# Designing a minibinder for a cadherin domain of human protocadherin-15

Target sequence: QEEYRPPPVSELATKGTMVGVISAAAINQSIVYSIVSGNEEDTFGINNITGVIYVNGPLDYETRTSYVLRVQADSLEVVLANLRVPSKSNTAKVYIEIQDENNHPPVF

Starting binder sequence: SSDDIPIKFIPANSDPKILIKILKTQMLIHMLSIIKIALKRELEKAEDSGNRRKARAIKIGIYLIQKMITMLNKRLQKLEDEASQ

Here is the predicted structure of the unmutated complex.
Amino acid sequence: QEEYRPPPVSELATKGTMVGVISAAAINQSIVYSIVSGNEEDTFGINNITGVIYVNGPLDYETRTSYVLRVQADSLEVVLANLRVPSKSNTAKVYIEIQDENNHPPVF
Amino acid sequence: SSDDIPIKFIPANSDPKILIKILKTQMLIHMLSIIKIALKRELEKAEDSGNRRKARAIKIGIYLIQKMITMLNKRLQKLEDEASQ
């Protein structure tokens, strides 16, 4: 199982901000992408065609500093034929750290 | 089987030209895959009705789309490798 640790995401990031792209190359069909765990409040979203992971809800460093998203890649034809077999080889972990945007006034 | 498909992650701060190419390639593969699936359904209907001329034409269409999908998936893998460099 692959594990990825992108640069931190600013807590000031707005809805729609891209975090990254999940991509898997099949031999003879497309892949459908999904987030299967670690996203209980829908803080992140994924485009199931392109694999783009994006911010979908508010980020607040004081509330939560990190997420572990488990993403899954499924062959479209296998999913539509209901022949899917769950496997570690079709999932990955994305560790998302939230960056504290602490504005400090000058100390006099 | 497609069950050993390595998943790549390309972070948002990657080369935007490569990111755009990846996204466009994925979308084209998806569109062609949908067309292939529809043709497979039409092929089944043509075979069930005994329409051999139509079935042969559909089989040729599926073959050509399959070749295009295979080529685009190879390109996608190459783009993924470039993004990871």

All structures and binding outcomes here are computed predictions, with no affinity measurements behind them.

## The two helices

What does L23F/K40H, in the binder's first helix, do to the starting design? It is predicted to diminish binding sharply. F23 lies against target V21, T50 and V52, as leucine does, while H40 gives up lysine's salt bridge to target E77. Binder A12 also loses its backbone hydrogen bond to target V19, so the disturbance may spread beyond either mutation. The starting design remains the reference, the best so far.

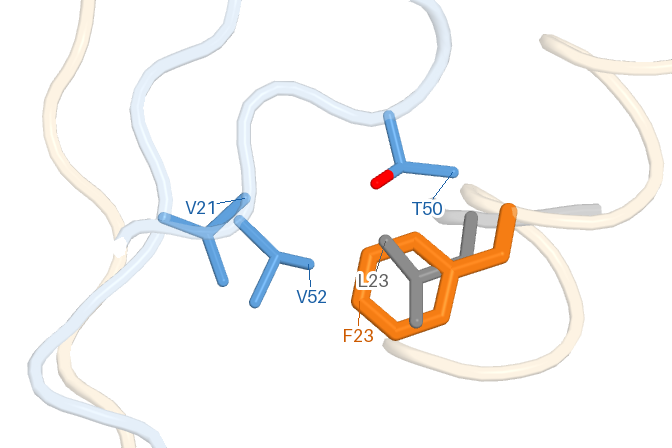
L23F beside target V21, T50 and V52, with the old side chain gray, the new one orange and target residues blue. In every panel, a dashed line is a polar contact in that particular model; the text goes by what most predictions agree on, which may be fewer bonds.

How does L19I/I29R, in the same helix, fare? It comes out ahead in the prediction and becomes the reference. I19 shifts from target V21 to M18. Where I29 only rests on target S30, R29 also reaches I31 and hydrogen-bonds to Y33 and the A24 backbone. Arginine's length and polar tip seem well suited here, though the two mutations share the credit.

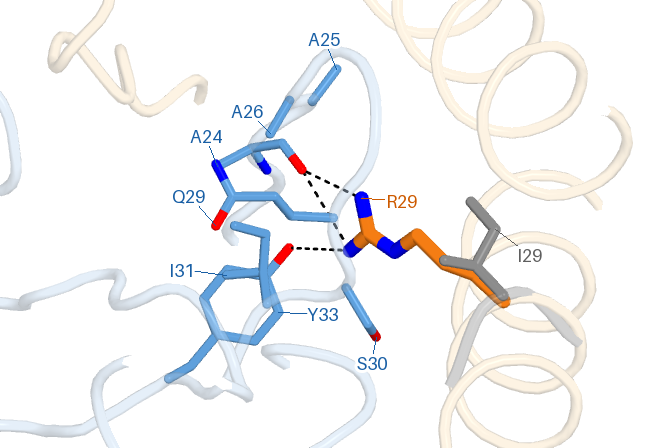
I29R with target A24 to A26, Q29 to I31, and Y33.

What about M27L/N73D, one mutation in each helix? The variant falls far behind in the prediction. L27 keeps methionine's contact with target T50, but D73 loses asparagine's hydrogen bonds to the backbone of target A26 and Q29. Aspartate has no side-chain NH to offer backbone carbonyls, which may explain the drop.

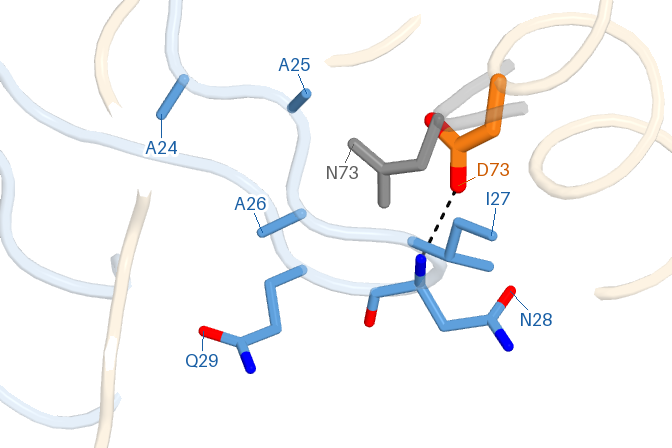
N73D beside the target loop from A24 to Q29.

## The strand and its neighboring helices

Does K8M/L23F, in the binder's strand and first helix, help or hurt? It is predicted to be harmful. M8 preserves the backbone pairing with target S23, whereas F23 trades leucine's contacts with target V21 and V52 for T50. Both variants carrying L23F trail, suggesting that the ring fits less well than leucine, although it is never tested alone.

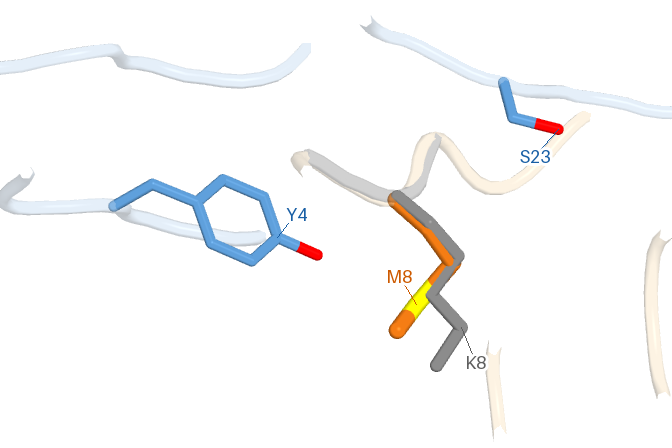
K8M near target Y4 and S23.

What happens with N13M/R29Y, in the loop after the strand and in the first helix? Predicted binding diminishes greatly, and the binder can no longer be placed reliably. In the reference, N13 only grazes target P7, while R29 bonds to target A24 and Y33. Losing arginine is the likelier cause, but there are no trustworthy new contacts to check.

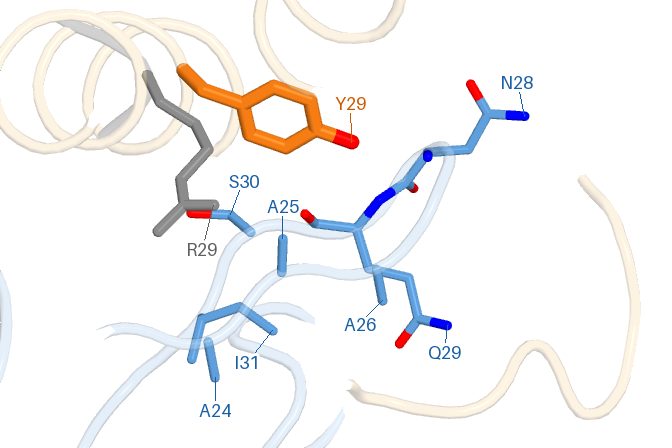
R29Y with target A24 to A26 and N28 to I31.

And R29F/E80Q, which spans both helices? This variant comes out behind in the prediction. Q80 keeps glutamate's hydrogen bond to target S23. F29 leans on target Q29 and S30 but cannot make arginine's side-chain hydrogen bonds, so bulk alone appears insufficient here.

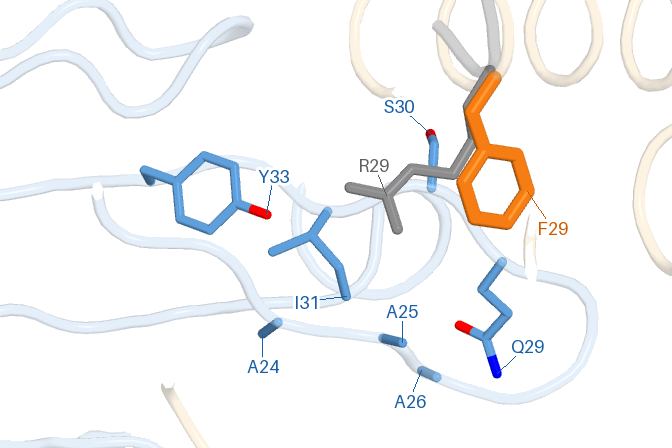
R29F near target A24 to A26, Q29 to I31, and Y33.

Where does F9E/I19F, in the strand and first helix, leave the design? It is predicted to be very harmful, and no dependable binding arrangement emerges. F9 ordinarily nestles among target Y4, P6, V19, G20, I22 and V94, and a charge would probably be costly in such nonpolar surroundings. Replacing I19, which touches target M18, may also contribute.

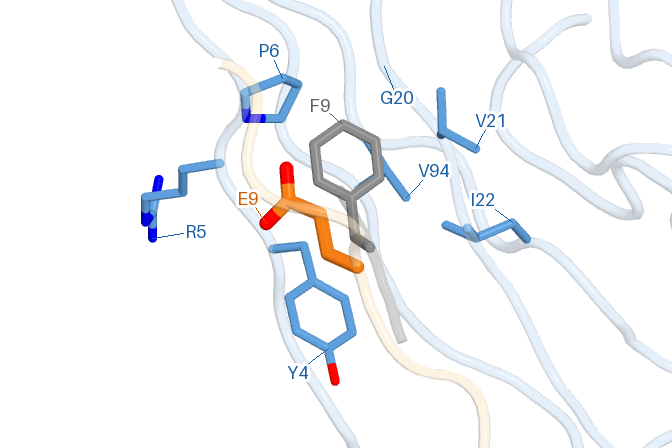
F9E among target Y4 to P6, G20 to I22, and V94.

## The N-terminal loop, strand and helix faces

What comes of D3N/I5P/H30P/Q66N, spread over the binder's opening loop and both helices? The set is predicted to boost binding and is carried forward as the reference. Position 5 moves from target I31 to A25, and N66 settles against target N28, which glutamine only brushes. P30 retains histidine's contact with target I49, while N3 has no lasting partner. P5 may stiffen the loop, but these modest shifts do not clearly explain the gain, and proline usually strains a helix at a site like 30.

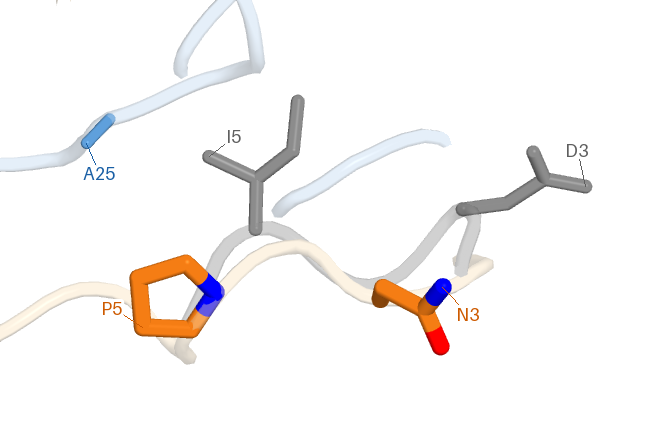
I5P and D3N with target A25, the old binder laid onto the new pose.

How does the strand take K8Y/F9S? The variant lands far behind in the prediction, with its placement on the target uncertain. K8 pairs with target S23 through its backbone, which tyrosine could also do in principle. Serine, however, is too small to fill the nonpolar site of F9, making that mutation the stronger suspect.

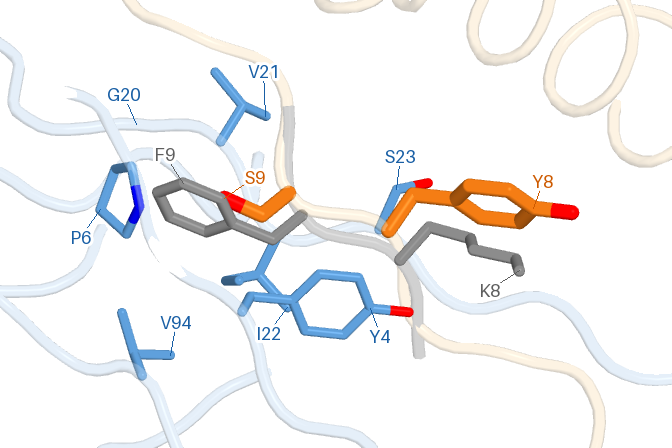
F9S and K8Y near target Y4, P6, G20 to S23, and V94.

What follows from K8E/I10V/R29E/N66T, across the strand and both helices? Binding is predicted to diminish steeply, again without a credible docked structure. The mutations alter residues that pair with target S23 and V21, bond to A24 and Y33, and touch N28. Glutamate cannot donate hydrogen bonds as R29 does, but any of the four could matter.

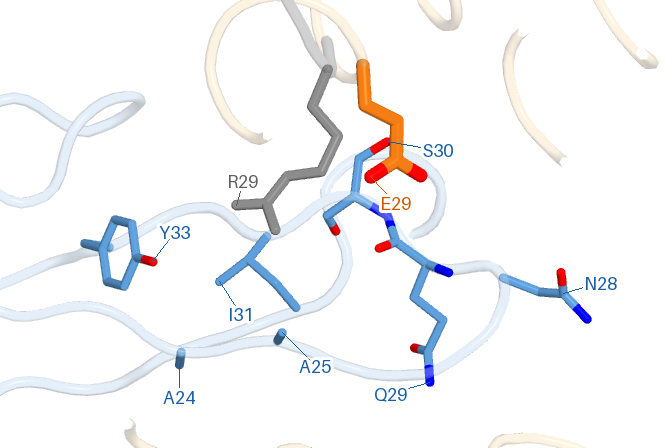
R29E with target A24, A25, N28 to I31, and Y33.

Is the aromatic set F9Y/I10F/P30Y/S33W an improvement? It comes out behind in the prediction. Y9 occupies much the same site as phenylalanine, and F10 keeps the backbone pairing with target V21. Y30 adds target L76, while W33 exchanges serine's hydrogen bond to target S30 for one to Q29 and spreads over L76, E77 and L80. Yet binder I19, Q26 and R29 each lose a contact, so the extra bulk may unsettle the helix.

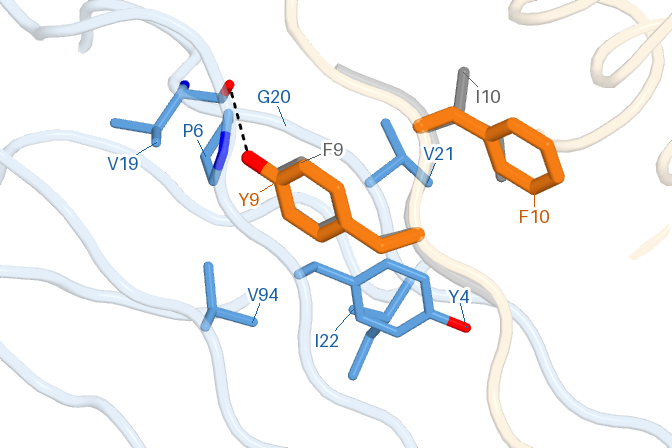
F9Y and I10F near target Y4, P6, V19 to I22, and V94.

## The target's N28 loop, short helix and paired strand

What does K40F/T70N, one mutation per binder helix, bring? It is predicted to be helpful and becomes the reference. F40 swaps the salt bridge with target E77 for nonpolar contact with L83. T70 hardly reaches target N28, whereas N70 hydrogen-bonds to its backbone and side chain and rests on I27. Binder S33 also picks up target E77, and binder I37 meets target A81. Either mutation could drive the gain, but the K40 salt bridge appears dispensable.

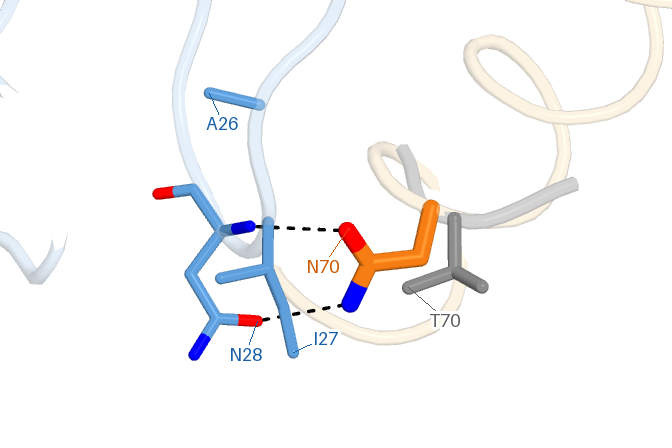
T70N beside target A26, I27 and N28.

Does P6V/K8R, in the binder's loop and strand, matter? It is predicted to be harmless, with no clear gain, so the reference stays. V6, like proline, only skims the target. R8 pairs with target S23 as lysine does, consistent with a role played mainly by the backbone.

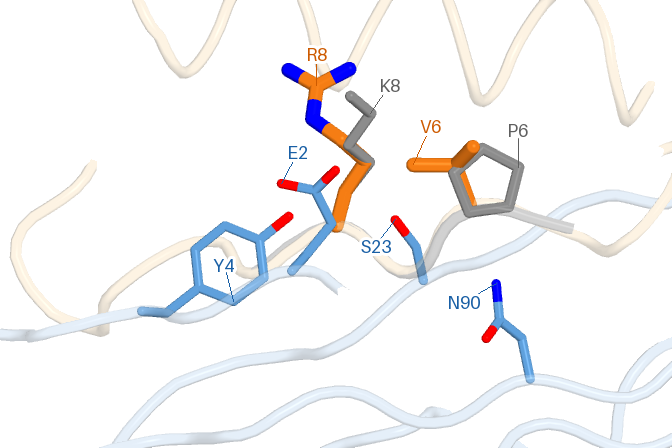
K8R and P6V near target E2, Y4, S23 and N90.

What about I10N/K36S, in the strand and first helix? The pair is predicted to diminish binding severely. N10 pairs with target S23 instead of V21, hinting at a displaced strand. S36 loses both the salt bridge to target E77 and the hydrogen bond to the N28 backbone, presumably because serine is short and uncharged. Either loss could be responsible.

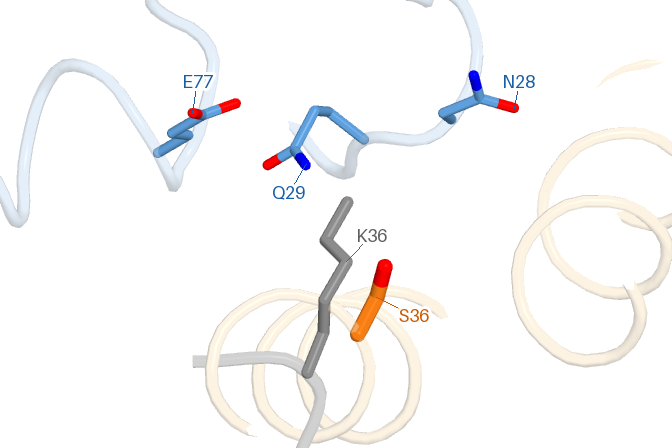
K36S with target N28, Q29 and E77.

How does K8R/M27E, also in the strand and first helix, compare? It comes out level in the prediction and is not kept. R8 maintains the pairing with target S23, and E27 lies on target T50 as methionine does. That contact apparently has no strict need for a nonpolar side chain.

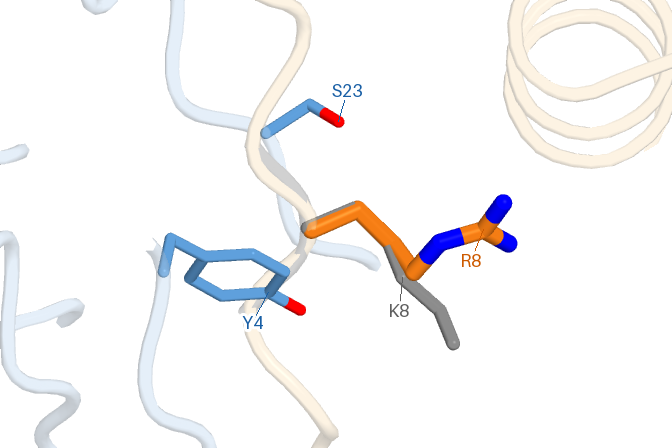
K8R beside target Y4 and S23.

What is the effect of K8R/Q26A/R29H/N66Q, across the strand and both helices? It is predicted to be highly harmful. R8 still pairs with target S23, but A26 loses glutamine's hydrogen bonds to target Y33 and the backbone of I22 and T50. H29 scarcely meets the target, forfeiting arginine's bonds, and Q66 loosens the contact with target N28. Since K8R is tolerated elsewhere, the shortened side chains at 26 and 29 are the leading suspects.

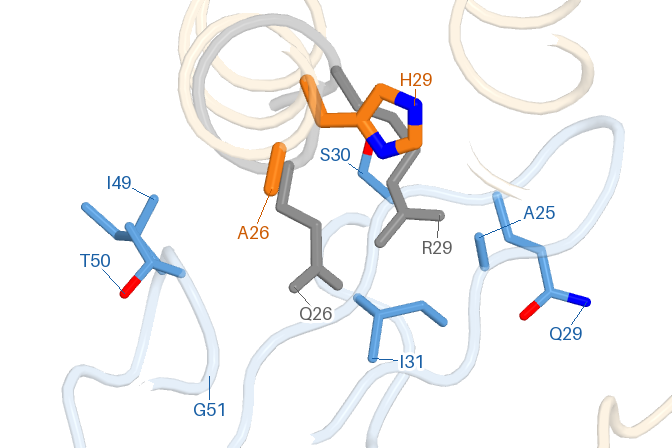
Q26A and R29H with target A25, Q29 to I31, and I49 to G51.

## The binder's loop and helix surfaces

Does P6V/E44R, in the opening loop and first helix, shift anything? Predicted binding is essentially unchanged, and the reference stands. V6 now touches target E2, while neither glutamate nor arginine at 44 finds a steady partner. The charge reversal probably lies too far outside the interface to matter.

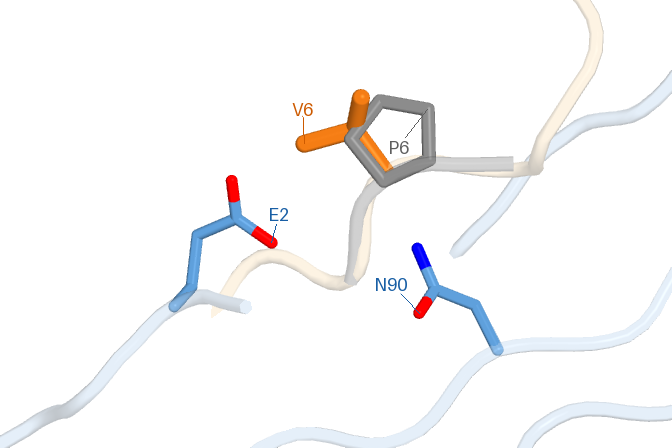
P6V near target E2 and N90.

How does S33E/N70F, one mutation in each helix, turn out? It comes out far behind in the prediction. E33 keeps a hydrogen bond to target S30 and gains V78 contact and a salt bridge to R84, but loses serine's bond to E77. F70 still touches target I27 but cannot hydrogen-bond to N28, and binder K36 loses its N28 bond too. A weaker hold on this loop, perhaps with repulsion from target E77, may outweigh the new salt bridge.

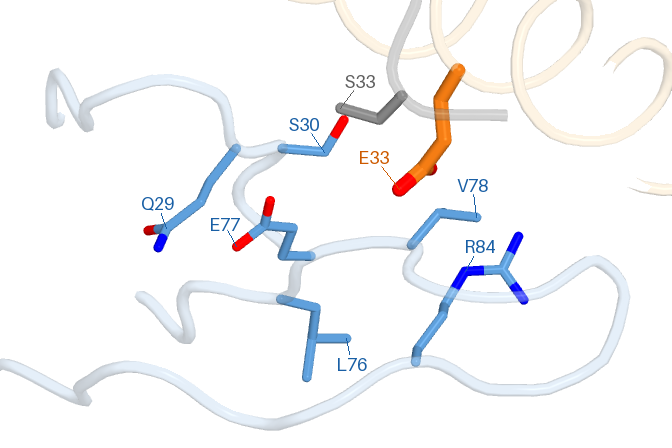
S33E with target Q29, S30, L76 to V78, and R84.

And N13E/I19V, in the loop after the strand and in the first helix? The pair is predicted to be harmless but no better, and is left out. E13 rests on target P7, which asparagine only grazes, while the smaller V19 draws back from target M18. These changes may offset each other, or both may be minor.

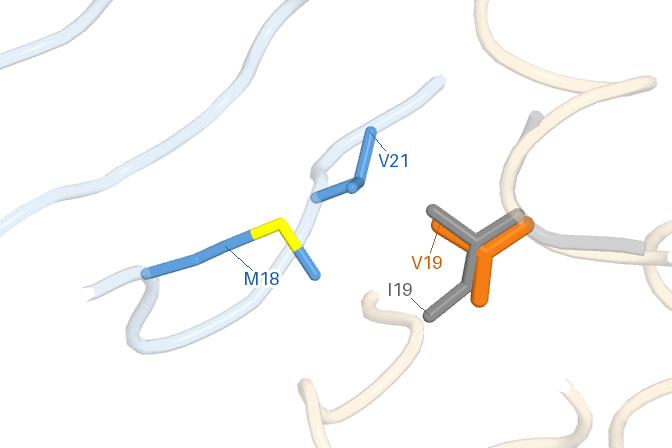
I19V near target M18 and V21.

## What this target wants from a binder

The best design carries D3N/I5P/L19I/I29R/H30P/K40F/Q66N/T70N. It comes out far ahead of the start in predicted binding, with a confidently modelled interface.

Final binder sequence: SSNDPPIKFIPANSDPKIIIKILKTQMLRPMLSIIKIALFRELEKAEDSGNRRKARAIKIGIYLINKMINMLNKRLQKLEDEASQ

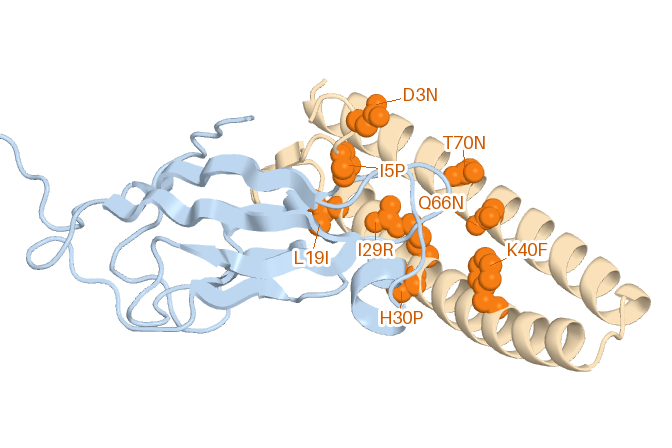
The whole final complex, with the target pale blue, the binder pale orange and side chains that differ from the start as orange spheres.

The predictions favor a binder whose positions 8, 10 and 12 pair through their backbones with target S23, V21 and V19. Nonpolar side chains flank this pairing: I7 against target I22, A73 and A92, F9 between Y4, P6 and V94, and L23 on V21 and V52.

Along the helices, they favor hydrogen-bonding side chains of suitable reach. Binder Q26 and R29 engage target Y33 and nearby backbone, S33 and K36 meet target E77, and N70 and N73 hold the target loop from A26 to N28. Nonpolar I37 and F40 cover target L80, A81 and L83. Binder positions 6, 8, 13, 27 and 44 accept at least some substitutions.

The predictions disfavor variants with a small or charged residue at 9, a ring at 23, any tested replacement for R29, shortened side chains at 26 or 36, aspartate at 73, or glutamate at 33 together with phenylalanine at 70. Every variant combines mutations, so these preferences for individual positions remain inferences.